User: A binder for this site has to cover strands and loops where greasy side chains lie among polar groups and exposed backbone. What chemistry suits such a mixed surface? The target is a Por secretion system C-terminal sorting domain-containing protein from Chitinophagaceae.

Target: MHPGNIQLTLLNDGLDLLEVAVSKPGDLILKVLDVQGRIAKTIIEKVELGAQQLYLNMTDLNTGNYVLNAFIGGTFIQAIRFIKP

Starting minibinder: MTEEEIIALARRLFEELAANPGRTLDEVADALDYIFAEMGPDGTDSLYREVFRLFPEILPGEHDEYMRSPR

A model of the two together, with the target as the first chain:
């Protein structure tokens, strides 16, 4: 059974939108990795079963390419790459 | 898995992909997803750096027309 899915939308004026759908409630753990594999940020949010929207504060990240690795309850959901403007 | 076991897994997957000239970007991405799933949420900086060192051509998962120099 798929643990969920995520979609990231970069908003140009502060926080970024993460749309999350999970098949179980729990801690959503997001690891934001730079191109060298350094963990630039870790975000942990409690989420409920189903769909919700989260606003991520990534304003402290430099311009560049990143990978967002997402886990729910210890289970890998997805990796998303994005370009931080 | 231990860090050493994860690094050994990543090296084996990299070597299998490197030996396959017909490999697709999807196959490489699948290998990375498998590694990330085995690492779990407790992966360390050192472990991620080692994995990214092995797979630099496709991270951060370059899209579409990404063409990287062969290794």
């Amino acid at each position: 059974m798929h643990p969920g899915n995520i979609q990231l939308t970069l908003l140009n004026d502060g926080l970024d939108l993460l749309e999350v759908a999970v098949s179980k409630p729990g801690d959503l753990i997001l690891k934001v990795l730079d191109v060298q594999g350094r963990i630039a940020k870790t975000i942990i949010e409690k989420v409920e079963l189903g769909a919700q929207q989260l606003y991520l504060n990534m304003t402290d990240l430099n311009t560049g390419n990143y990978v967002l690795n997402a886990f729910i309850g210890g289970t890998f959901i997805q990796a998303i790459r994005f370009i931080k403007p | 898995m231990t860090e050493e076991e994860i690094i050994a897994l990543a090296r084996r997957l990299f070597e299998e992909l490197a030996a396959n000239p017909g490999r697709t970007l999807d196959e490489v991405a699948d290998a990375l997803d498998y590694i990330f799933a085995e690492m779990g949420p407790d992966g360390t900086d050192s472990l991620y750096r080692e994995v990214f060192r092995l797979f630099p051509e496709i991270l951060p998962g370059e899209h579409d027309e990404y063409m990287r120099s062969p290794r």

Advisor: Every structure and outcome here is a prediction, with nothing measured experimentally. Each step makes replacements in the current lead, initially the starting binder, and is compared with it.

User: Binder D45 touches target I39 and hydrogen-bonds to its backbone, while P60 touches target R81. What do D45E and P60L do?

Advisor: The pair is predicted to improve binding and is kept. In a shifted pose, E45 retains those contacts and reaches target R38, L60 meets target V35, and binder F36 and Y66 gain target V67 and I80, respectively. Longer reach may help, but neither replacement is isolated.

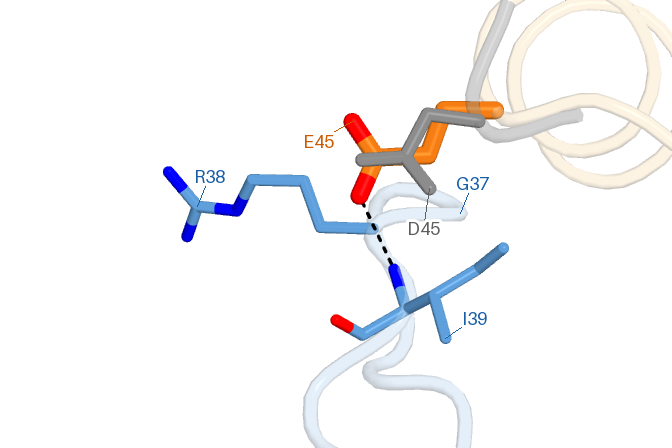
D45E beside target G37, R38 and I39, with the old side chain gray, the new orange and target residues blue. Here and below, any dashes link polar atoms that lie close in one sampled model; the text counts only contacts that most of the models share.

User: Loop residue P41 touches target I29, F71 and G74, and its backbone bonds to target K31. R71 has no stable contact. What about P41Y with R71H?

Advisor: Predicted binding is sharply reduced, and no reliable pose emerges. Tyrosine may fit poorly in proline's place, though R71H could contribute.

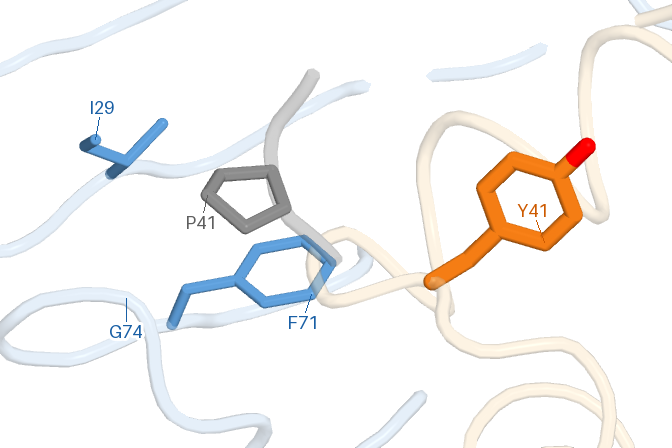
P41Y overlaid on the earlier pose, with target I29, F71 and G74.

User: Y34, in helix 2, makes no lasting target contact. And Y34R?

Advisor: It comes out far behind in the prediction, without a dependable pose. Contacts don't explain this; perhaps the ring supports the binder's fold.

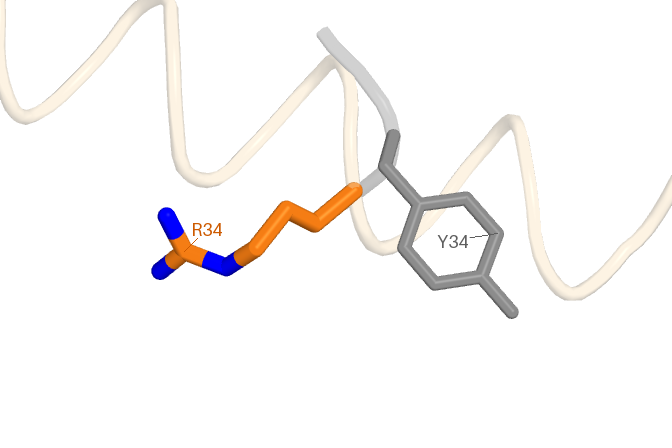
Y34R, with no target residue close enough to draw.

User: E45 touches target R38 and I39, and binder Y66 touches target I80. How do E45N and Y66D fare?

Advisor: The modelled interface deteriorates greatly. The pose moves, N45 keeps only the bond to target I39's backbone, and D66 loses contact. Both shorter side chains probably offer too little packing surface.

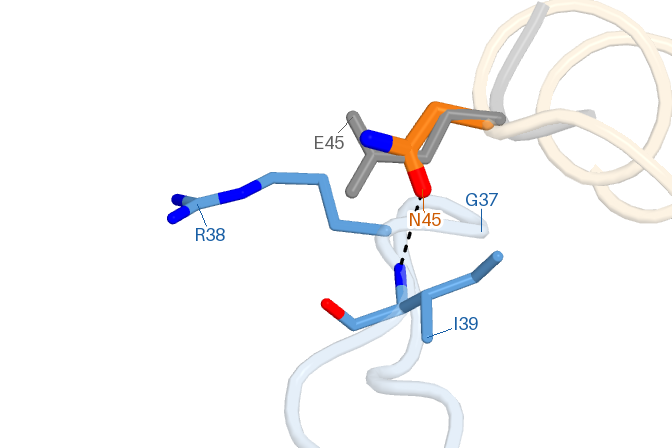
E45N beside target G37, R38 and I39.

User: Loop residue T44 lacks stable contact, and D64 grazes target R81 and F82. What of T44S with D64E?

Advisor: Predicted binding is essentially unchanged, so the current lead stays. Neither new residue holds the target, consistent with conservative changes at the periphery.

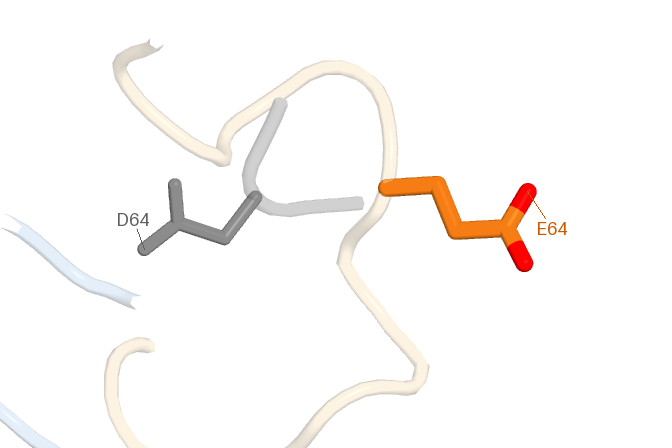
D64E, with the old binder overlaid on the new pose and no target residue nearby.

User: S69, in the tail, brushes target T9. What does S69G do?

Advisor: It comes out about level in the prediction and is not kept. G69 has no stable contact and binder Y66 leaves target I80, suggesting neither contact matters much.

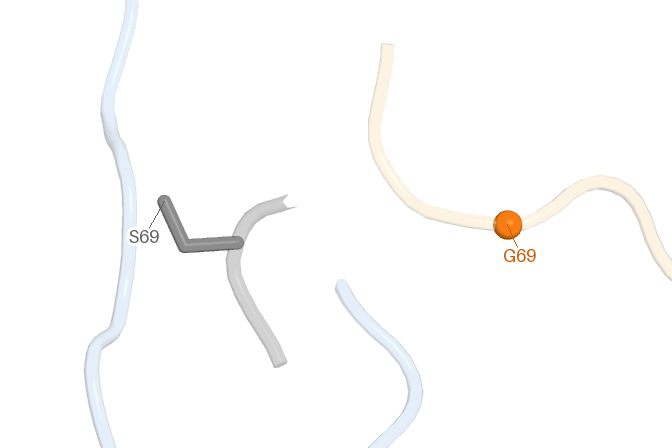
S69G, with the old binder overlaid on the new pose and no target residue nearby.

User: A37 touches target F76, and F52 lies against target L33, V35, G37 and V67. What about A37L with F52V?

Advisor: The pair is computed to be strongly unfavorable, leaving no reliable pose. Leucine may crowd target F76, or valine may leave a hydrophobic patch uncovered.

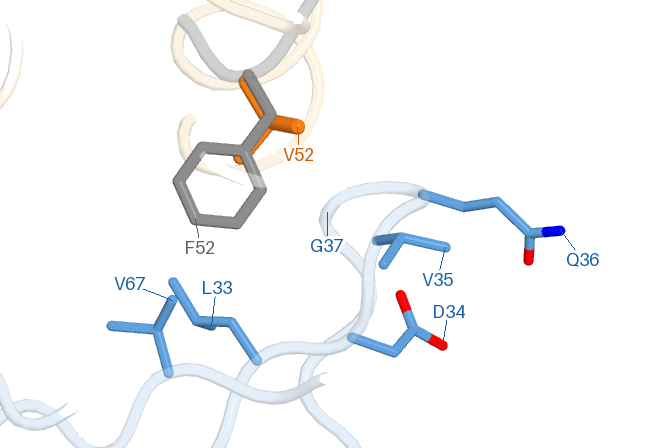
F52V with target L33 through G37 and V67.

User: In helix 4, L60 touches target V35 and R68 skims target L10. And L60F with R68F?

Advisor: Predicted binding is about the same, and neither is kept. The pose shifts: F60 meets target D34, V35 and N65 through V67, and F68 meets target R81. Binder F36 and Y66 lose target V67 and I80, possibly offsetting the gains.

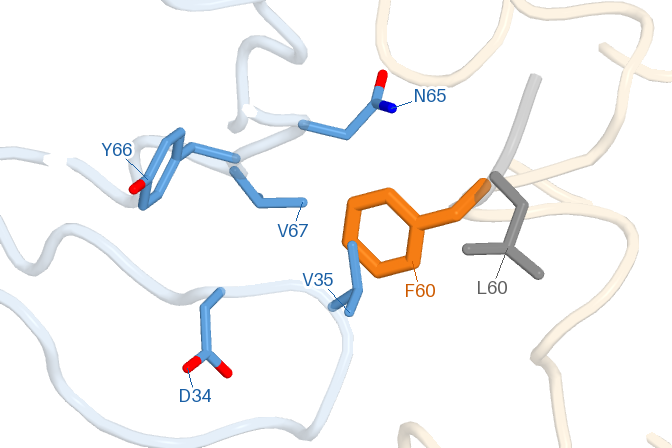
L60F with target D34, V35, N65, Y66 and V67.

User: Neither F14 in helix 1 nor P56 in helix 3 steadily touches the target. What follows from F14L and P56R?

Advisor: The modelled interface improves, making this the current lead. R56 hydrogen-bonds to target V35's backbone. In the shifted pose, R49 gains target G37 and R38, while F36 and F52 lose target V67. Removing proline may relax the helix, but F14L could also contribute.

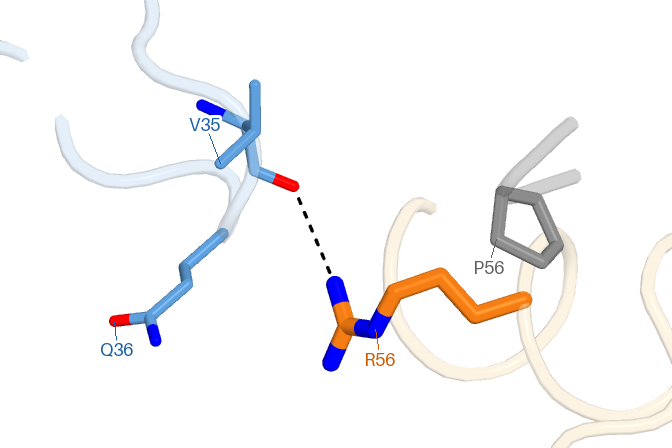
P56R beside target V35 and Q36.

User: F36, in helix 2, touches target N69, F76 and A79, and E45 still holds target R38 and I39. What about F36W with E45D?

Advisor: Together they are predicted to impair binding severely. The pose shifts, W36 loses target A79, and D45 merely touches target I39, without the hydrogen bond. Binder Y48 also loses its bond to target N69. Extra bulk at 36, shorter reach at 45, or both may be responsible.

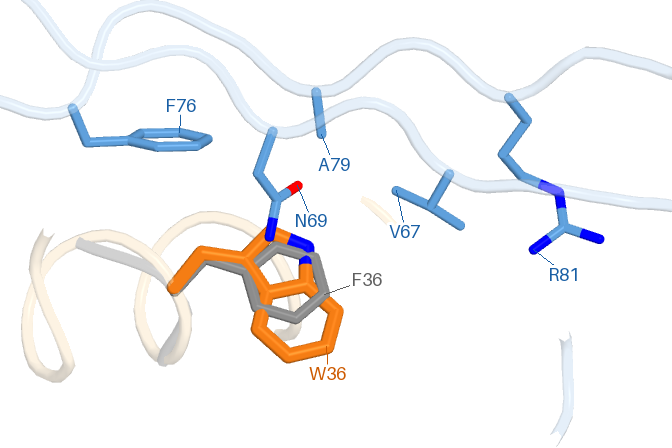
F36W with target V67, N69, F76, A79 and R81.

User: And F36Y alone, against the same target N69, F76 and A79?

Advisor: Predicted binding is greatly reduced, with no trustworthy pose. The only addition is a hydroxyl, which may lack room or a bonding partner.

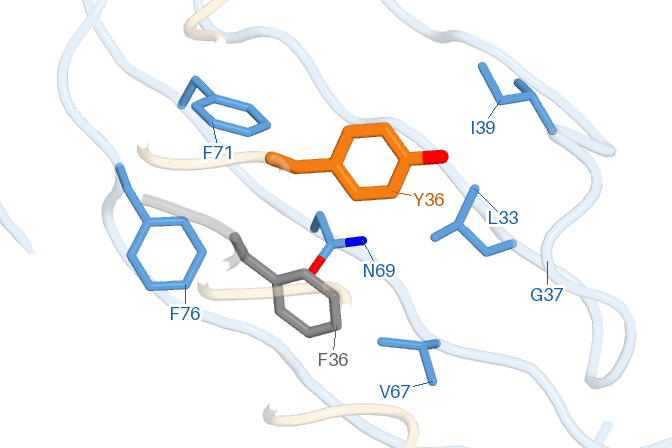
F36Y among target residues including V67, N69, F71 and F76.

User: What does F36L do at that patch?

Advisor: It falls far behind in the prediction. L36 keeps target N69 but loses F76 and A79. Taken together, the variants suggest a need for phenylalanine's particular size and flat, nonpolar ring.

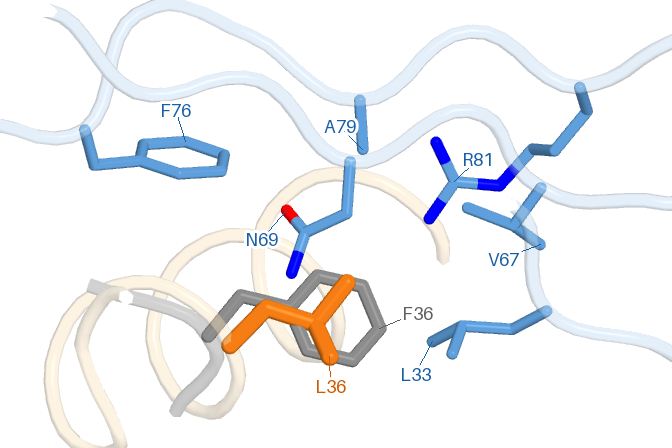
F36L among target residues including N69, F76 and A79.

User: P41 rests against target I29, F71 and G74, and R49 against target G37 and R38. How about P41E with R49Q?

Advisor: This is computed to be highly unfavorable, and no dependable pose results. Charge beside hydrophobic residues may be costly, as may losing proline's rigidity, though R49Q's share is unknown.

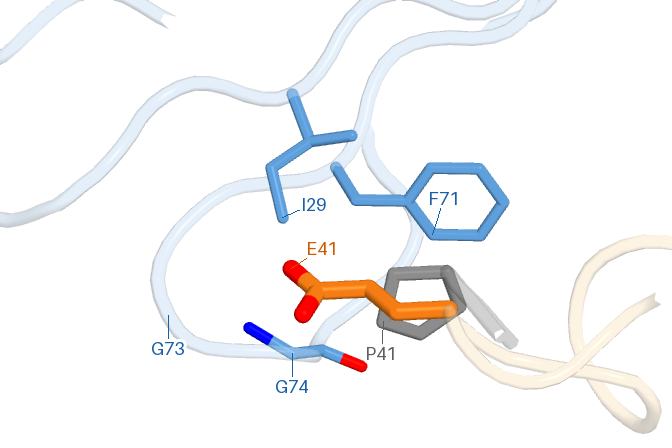
P41E overlaid on the earlier pose, with target I29, F71, G73 and G74.

User: R56 hydrogen-bonds to target V35's backbone. What happens with R56Q?

Advisor: Predicted binding is greatly improved, and this becomes the current lead. Q56 has no stable contact, but binder H63 now touches target V35 and bonds to its backbone, while binder Y66 meets target V67. Glutamine may suit the helix better than proline while freeing the spot arginine occupies, letting helix 4 settle in.

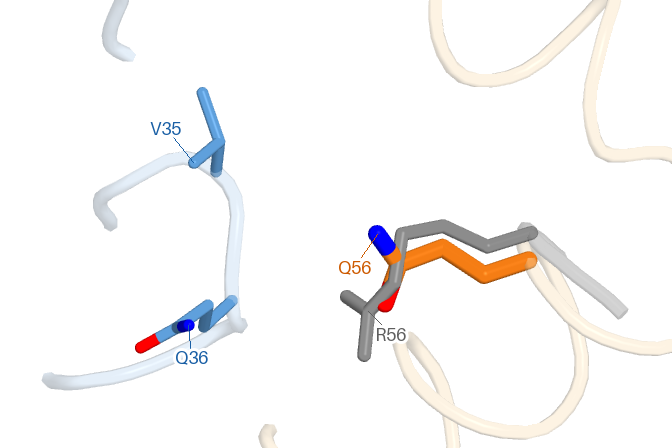
R56Q beside target V35 and Q36.

User: E62, in helix 4, has no lasting target contact. And E62D?

Advisor: The prediction is effectively a tie, so E62 stays. D62 also lacks contact, and retaining the charge probably leaves little altered.

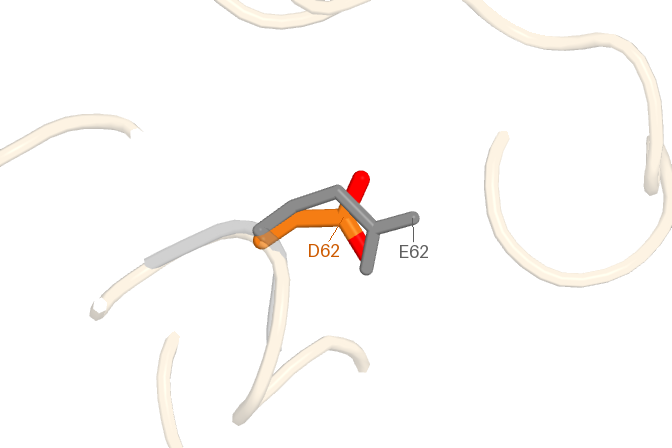
E62D, with no target residue close enough to draw.

User: P41 holds target I29, K31, F71 and G74, while M67 touches target V35 and N65 through V67. What do P41S and M67T do?

Advisor: The modelled interface deteriorates sharply. The pose shifts, neither new residue keeps contact, and binder H63 and Y66 lose target V35 and V67. Small polar side chains probably cannot replace the nonpolar packing, though their effects aren't separated.

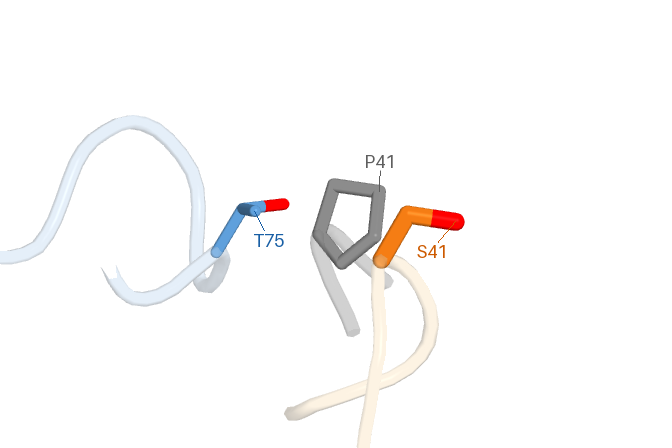
P41S near target T75, with the old binder overlaid on the new pose.

User: Which design is best overall, and what does this target want?

Advisor: The design carrying F14L, D45E, P56Q and P60L comes out far ahead of the start in the prediction, with a confidently modelled interface: MTEEEIIALARRLLEELAANPGRTLDEVADALDYIFAEMGPDGTESLYREVFRLFQEILLGEHDEYMRSPR

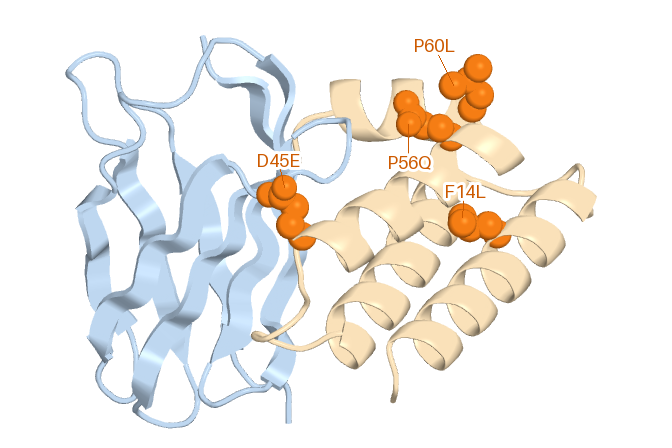
The final complex, target pale blue and binder pale orange, with side chains that differ from the start as orange spheres.

The predictions favor closely fitted nonpolar side chains bordered by hydrogen bonds to the target's backbone. The clearest preference is phenylalanine at binder position 36, against target N69, F76 and A79. Paired replacements suggest keeping proline at 41, glutamate's reach at 45, an aromatic ring at 52, and sizable packing residues at 66 and 67. Binder Y48, never replaced, covers target L33, G37 and I39 and bonds to N69, with binder R49 alongside. Glutamine is favored over arginine at 56, apparently letting H63 reach target V35, and the binder's tail lies along target R81 and I83.

The predictions disfavor resizing F36 or adding a hydroxyl to it, and, less certainly, replacing P41 or shortening the packing residues. They also caution against assuming that added contacts always help, or that a residue without any, such as binder Y34, is free to change.